# Nanobody designs against Chitinophaga CheY

The target is the chemotaxis response regulator CheY from Chitinophaga.

Target sequence: MIKSILLIDDDADEISILNEAVEMAGSDSTCDWAEGAEKAYGVLRITKPDLILLDYNMPGADGLMCLTEIKKKKELQHIPVIMYSTCINFDMQREAMIKGAFRCIQKPASVYDLVKELKYLFAEV

Starting nanobody, numbered sequentially: QVQLVESGGGLAQAGGSLRLSCAASGRLSSIKVMAWFRQPPGKEREFVAAGLWNFDFTYYADSVKGRFTISRDNAKNTVYLQMNSLKPEDTAVYYCAASTLGPITDAENFDYWGQGTQVTVSS

A model of the two together, with the target as the first chain:
Amino acid sequence: MIKSILLIDDDADEISILNEAVEMAGSDSTCDWAEGAEKAYGVLRITKPDLILLDYNMPGADGLMCLTEIKKKKELQHIPVIMYSTCINFDMQREAMIKGAFRCIQKPASVYDLVKELKYLFAEV
Amino acid sequence: QVQLVESGGGLAQAGGSLRLSCAASGRLSSIKVMAWFRQPPGKEREFVAAGLWNFDFTYYADSVKGRFTISRDNAKNTVYLQMNSLKPEDTAVYYCAASTLGPITDAENFDYWGQGTQVTVSS
């Protein structure tokens, strides 16, 4: 059962969207936000979320590098990491999956579509 | 918890084919990656091929790409490695491995291993 979600994304609007979608999905999950990879490493030293949504395209350090650093740590390896991006092509998906991502999801155009994706993810993980 | 048993190894001539099987049993719900590694004589274990549990994604070492194919029989919990156009340098002990959600090419990230099956390719 997913109780905690960490969003790693440099866009503050994304956490508001995620919170709305989680509420609309009828989930009691809590959502934390880390603005970029360095903030995420700090959060992950203290807490262990049940699910990570990781923005593939972050300024300064791309999401693939962040995924790699998370998956290097044995205490974090088992946490499903979902690569979460406005644009995902086959090569991006291949690279993320090699590095240990659970799935890659294109950021939905609407909150309602995000609710559908969350319900699917909650059933899958 | 998870048991992996390889079969199908043996002697082949260069240019020939072999098909390896890996039967998986036990508590499989946590397994997300299945892979083949090999250990050539006197060398370190090296990555050959991997697939995610649902096999929507597969990945191959450059040395075997185009010659080897990893696949799965969903009904039998069995993973295969079809090896075509065999070369003497493919001679090795082949190992089946399984893991959860880690990088798929590093042997260190695999928790479960079979005992291996010998493949020998003569010139």
């Amino acid at each position: 059962m997913i109780k905690s979600i960490l969003l790693i994304d440099d866009d503050a609007d994304e956490i508001s969207i995620l919170n709305e979608a989680v509420e609309m999905a009828g989930s009691d999950s809590t959502c934390d936000w880390a603005e970029g990879a360095e903030k995420a490493y700090g959060v992950l030293r203290i807490t262990k979320p049940d699910l990570i949504l990781l923005d593939y395209n972050m300024p300064g350090a791309d999401g693939l590098m962040c995924l790699t650093e998370i998956k290097k740590k044995k205490e974090l390896q088992h946490i499903p990491v979902i690569m979460y991006s406005t644009c995902i092509n086959f090569d991006m998906q291949r690279e993320a999956m090699i590095k240990g991502a659970f799935r890659c999801i294109q950021k939905p155009a609407s909150v309602y579509d995000l609710v559908k994706e969350l319900k699917y993810l909650f059933a899958e993980v | 918890q998870v048991q992996l048993v390889e079969s199908g190894g043996g002697l082949a001539q260069a240019g020939g084919s072999l098909r390896l099987s890996c039967a998986a049993s036990g508590r499989l719900s946590s397994i997300k990656v299945m892979a083949w590694f090999r250990q050539p004589p006197g060398k370190e274990r090296e990555f050959v091929a991997a697939g995610l549990w649902n096999f929507d994604f597969t990945y191959y070492a450059d040395s075997v790409k185009g010659r080897f194919t990893i696949s799965r029989d969903n009904a039998k919990n069995t993973v295969y490695l079809q090896m075509n156009s065999l070369k003497p340098e493919d001679t090795a002990v082949y190992y089946c491995a399984a893991s959860t959600l880690g990088p798929i090419t590093d042997a260190e990230n695999f928790d479960y291993w079979g005992q291996g099956t010998q493949v020998t390719v003569s010139s």

All structures and binding outcomes here are computed predictions, and none comes from an assay.

## Design 1

F57T, P103Q and I104F changed the nanobody's CDR2 and CDR3 loops. F57 had rested on the target's helical R94, M97 and I98, and P103 on its K71 and K99, while I104 met target I98 through packing and a backbone hydrogen bond. The mutant was likely a poorer binder than the start. It found no reliable pose, perhaps because threonine and glutamine offered less nonpolar surface.

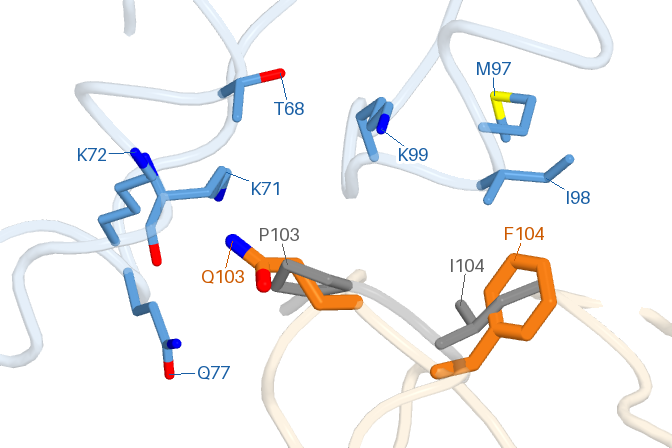
P103Q and I104F laid onto the earlier pose near target K71, I98 and K99, with old side chains gray, new ones orange and target residues blue. Here and below, any dashes link polar atoms that lie close in one sampled model; only those that persist from model to model count as bonds in the text.

## Design 2

F57V and P103I altered two of the same sites, joined by L101T. L101 had lain against target P80 and F102, its backbone hydrogen-bonded to target K71. The predicted consequence for complex formation was a loss. No convincing pose emerged, so no single mutation could be blamed.

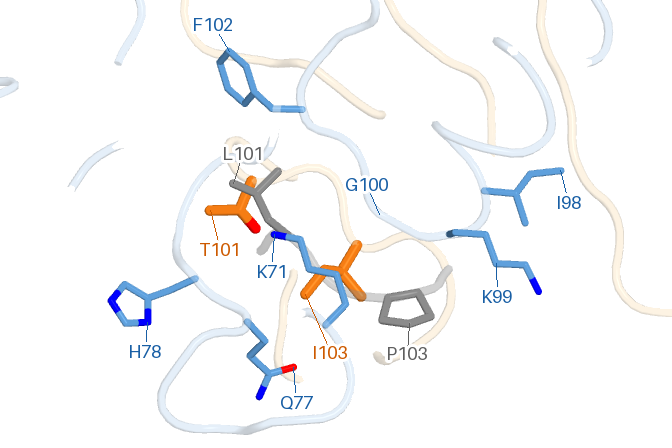
L101T and P103I near target K71, K99 and F102.

## Design 3

L101G, G102K and I104M all fell in CDR3, where G102 had only grazed target Q77 and G100. Together they were predicted to weaken binding. The placement was uncertain; removing the leucine side chain may have cost packing or loosened the loop.

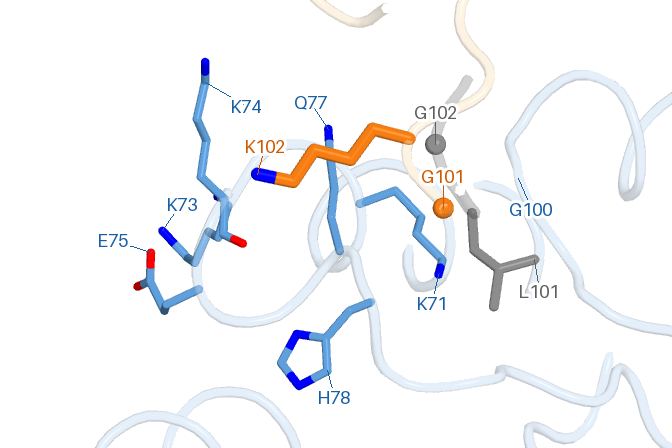
L101G and G102K laid onto the earlier pose near target K71, Q77 and G100.

## Design 4

L52R replaced a CDR2 leucine that touched target M97, alongside G102R and I104M in CDR3. This combination improved predicted binding and became the running best.

R52 stayed against M97 and hydrogen-bonded to the backbone of target A101 and F102. R102 packed against and hydrogen-bonded to target Q77, while M104 preserved the contacts with target I98. The arginines' long reach to polar partners plausibly outweighed the loss of the L101 contact with target P80 and the N109 bond to Q77, though no mutation was isolated.

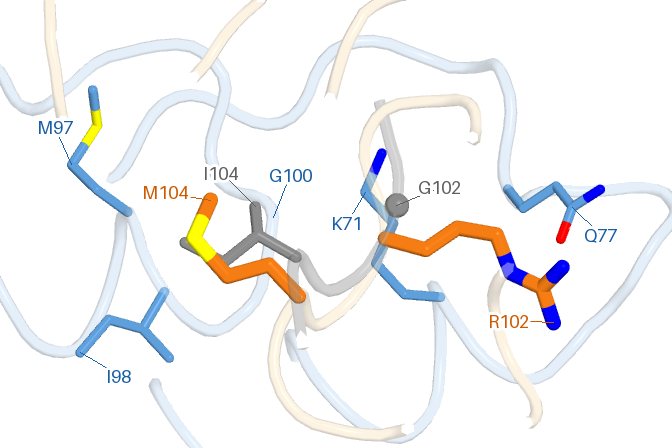
G102R and I104M near target Q77, I98 and G100.

## Design 5

R52S and M104I came with Y59L, which replaced a tyrosine lying on target R94 and I98. The result was likely a far poorer binder than the running best, with no dependable pose. Isoleucine had already served at 104, so suspicion fell on the shortened CDR2 side chains.

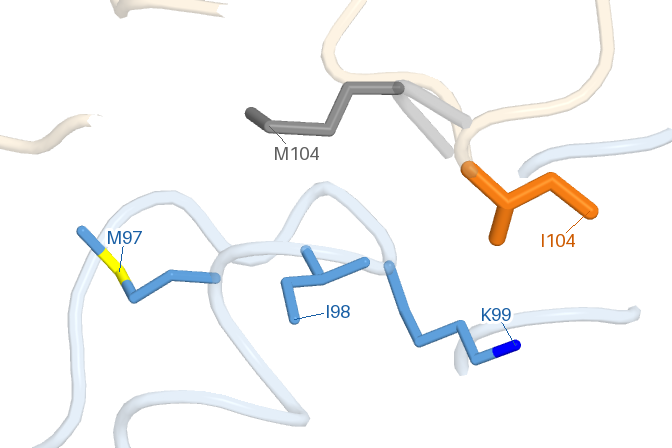
M104I laid onto the earlier pose beside target M97, I98 and K99.

## Design 6

F57G removed the ring covering target R94, M97 and I98, and L101I reshaped the leucine beside target F102. For complex formation, the prediction was a large loss. The nanobody could not be placed with confidence, probably in part because glycine left that helical patch uncovered.

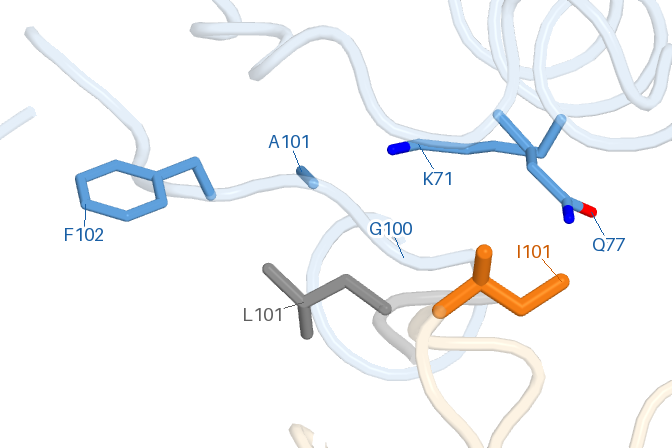
L101I laid onto the earlier pose near target K71 and F102.

## Design 7

R52V and M104F changed the residues bonded to the target backbone around I98 to F102, and T100H replaced a threonine that brushed target Q77. The set was predicted to weaken binding greatly, and no pose was convincing. Valine cannot make arginine's side-chain hydrogen bonds, and a rigid ring may have fitted poorly at 104.

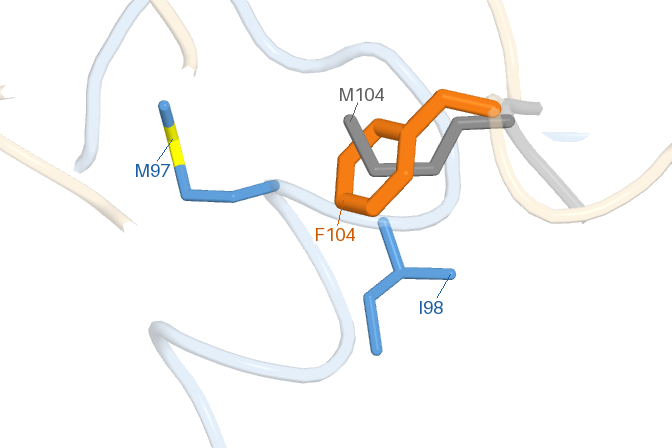
M104F beside target M97 and I98.

## Design 8

N54D and F55V changed CDR2 residues with no steady target contact, while L101S replaced the leucine touching target K71 and F102. Modelled binding improved, making this the running best.

S101 settled against target Q77, V55 skimmed target M97, and D54 stayed free. R102 gave up its bond to Q77 and lay on target G100 and F102, despite nearing the like charge of target K71. R52 lost its M97 packing and its bond to F102. The smaller serine may have let CDR3 reseat, but these mixed changes did not clearly explain the gain.

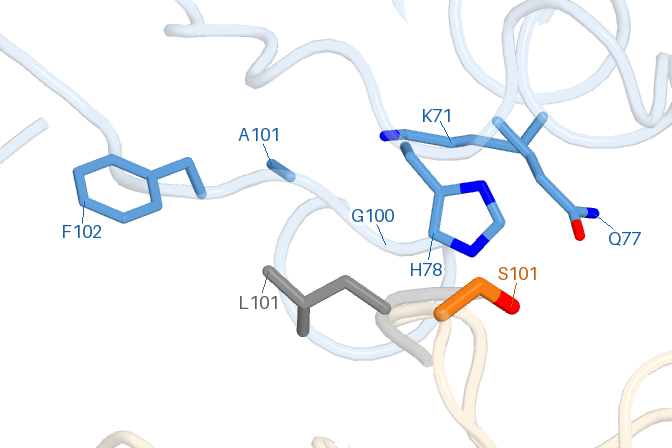
L101S near target K71, Q77 and F102.

## Design 9

R52S alone removed the arginine now hydrogen-bonded to the backbone of target M97 and A101. This was likely a much poorer binder than the running best, and it had no reliable pose. Serine was presumably too short to reach the backbone carbonyls where the target helix ends, and too small to supply the packing that leucine once had.

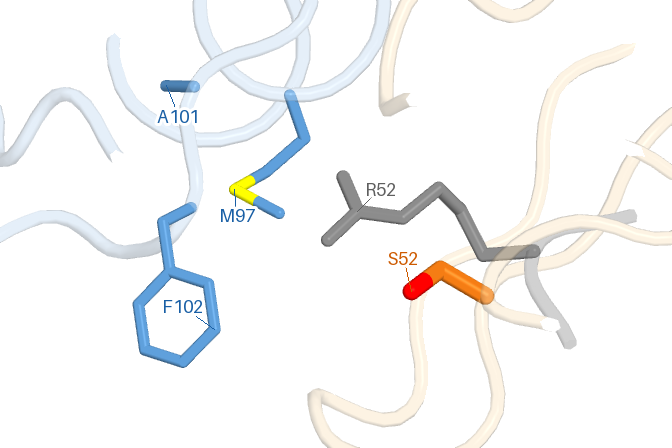
R52S near target M97, A101 and F102.

## Design 10

W53L changed a residue without steady contact, V55M one that skimmed target M97, and S101G one resting on target Q77. Their computed effect on complex formation was a loss.

The pose shifted. M55 packed on target M97 and F102, but G101 made only glancing contacts, and R102 left target G100 and F102 for K72 and Q77. Added CDR2 packing apparently did not make up for the rearranged CDR3.

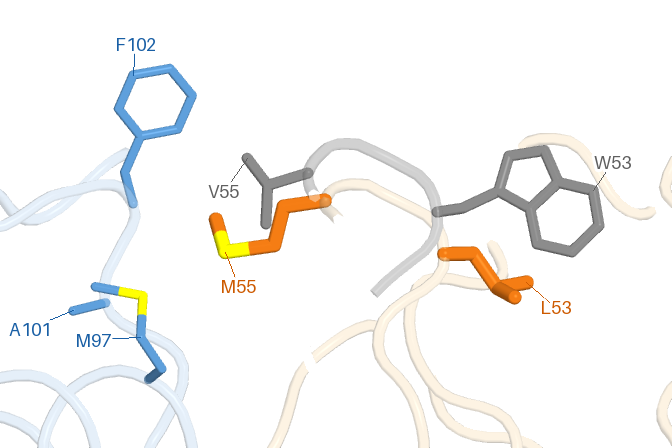
V55M and W53L with target M97, A101 and F102.

## Design 11

R52Y replaced the backbone-binding arginine, and P103K the proline nestled against target K71, K99 and G100. The pair was predicted to weaken binding sharply, leaving no credible pose. Tyrosine could hardly reproduce arginine's bonding, and a lysine between target lysines may have been repelled.

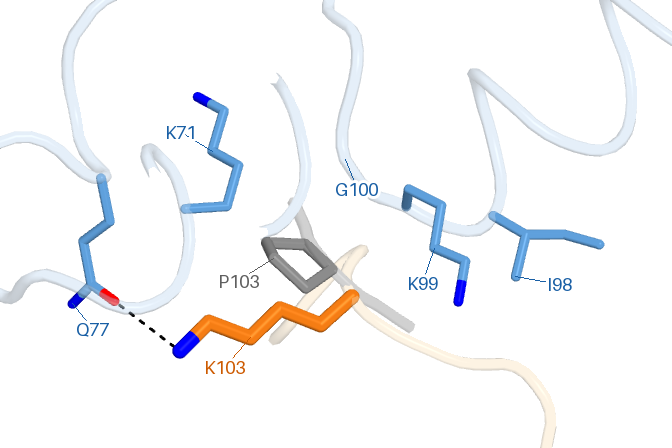
P103K near target K71, K99 and G100.

## Design 12

F57L and P103L put leucine in place of the rings on the target's R94, M97 and I98 patch and its K71, K99 and G100 patch. Predicted binding was impaired.

L57 retained the phenylalanine's partners and CDR2 gained contacts nearby, but L103 touched only K99. That pointed tentatively to the loss of proline, whose compact ring also restrains the loop.

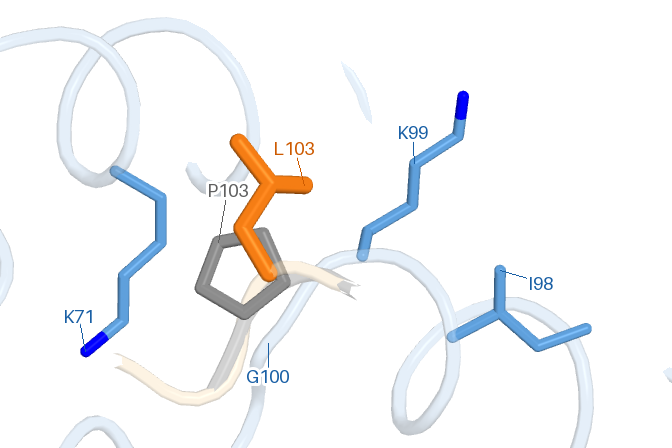
P103L near target K71, K99 and G100.

## Design 13

F57M replaced the ring on target R94, M97 and I98, and T100V removed a threonine hydrogen-bonded to target H78 through side chain and backbone. The mutant was likely a better binder and became the running best.

V100 lost steady contact, whereas M57 kept its predecessor's partners. R52 regained its bond to target F102, V55 packed on target M97, and the E108 backbone bonded to target K74. Binder K65 also moved away from the like-charged target R94. Flexible methionine may have allowed a closer fit.

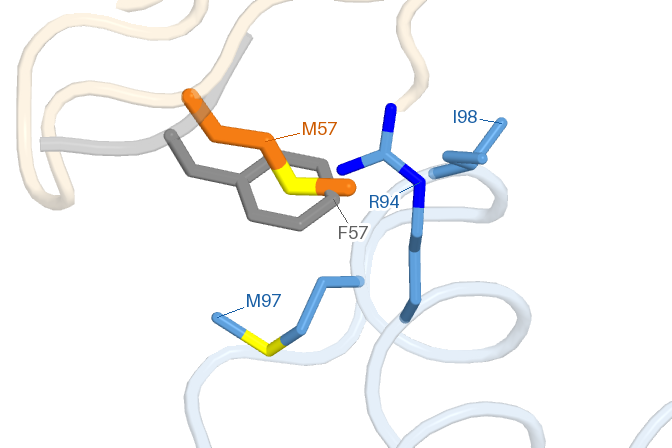
F57M against target R94, M97 and I98.

## Design 14

V100T restored threonine where valine had made no steady contact. The predicted consequence for complex formation was a gain, and this became the running best.

T100 again hydrogen-bonded to target H78. The two side chains are similar in shape, so the hydroxyl was the likely cause. This design differed from design 8 only by F57M, so that mutation was favorable by itself too.

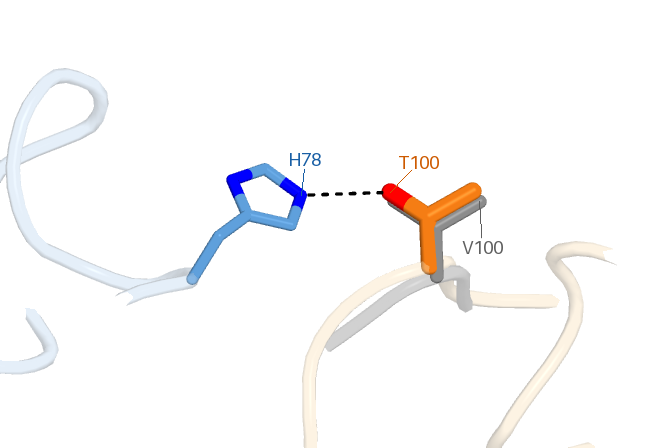
V100T beside target H78.

## Design 15

S101T enlarged the serine on target Q77, and M104W the methionine on target I98. They were predicted to weaken binding greatly, and no pose was dependable. Tryptophan may have been too bulky to preserve the backbone bond to I98, although the threonine could also have contributed.

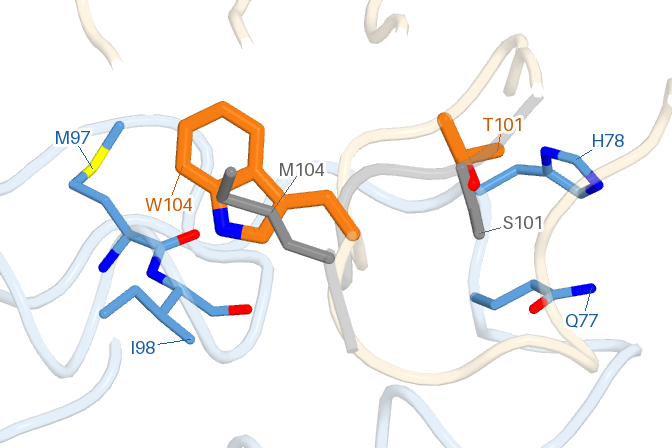
M104W and S101T near target I98 and Q77.

## Design 16

Y59M replaced the tyrosine on target I98, and S101G the serine on target Q77. Modelled binding fell steeply, with no trustworthy pose. Glycine at 101 had still allowed a pose in design 10, suggesting that the tyrosine ring mattered here.

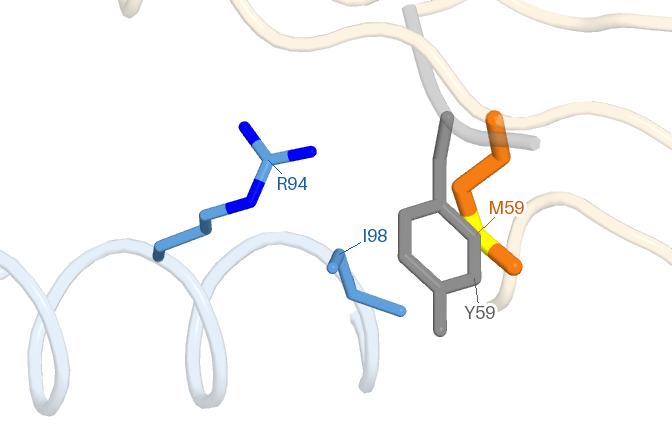
Y59M near target R94 and I98.

## What the predictions favor

Design 14 was the best overall, with a confidently modelled interface and far better predicted binding than the start. It carried L52R, N54D, F55V, F57M, L101S, G102R and I104M.

Final sequence: QVQLVESGGGLAQAGGSLRLSCAASGRLSSIKVMAWFRQPPGKEREFVAAGRWDVDMTYYADSVKGRFTISRDNAKNTVYLQMNSLKPEDTAVYYCAASTSRPMTDAENFDYWGQGTQVTVSS

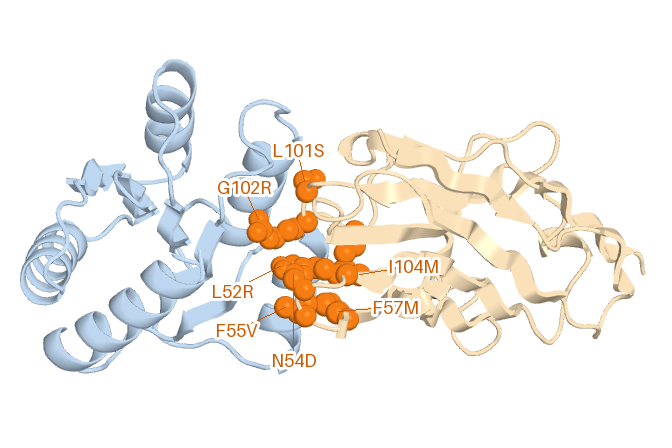
The final complex, with the target pale blue, the binder pale orange and side chains that differ from the start as orange spheres.

The predictions favor nonpolar cover for the target helix bearing R94, M97 and I98, supplied by binder V55, M57, Y59 and M104, with backbone hydrogen bonds from T58 and M104. Polar partners suit the adjoining loops: binder R52 for the backbone of target M97, A101 and F102, and binder T100 for target H78. The best evidence, from single differences, supports R52, M57 and T100.

In CDR3, the predictions also favor S101 against target Q77, R102 over target G100 and F102, and P103 against target K71 and K99, while E108 and N109 add hydrogen bonds along the K71 to Q77 stretch.

They argue against serine at binder position 52 and valine at 100. Short side chains at 57, aromatics at 104 and replacements for Y59 or P103 also look best avoided, though these appeared only alongside other mutations.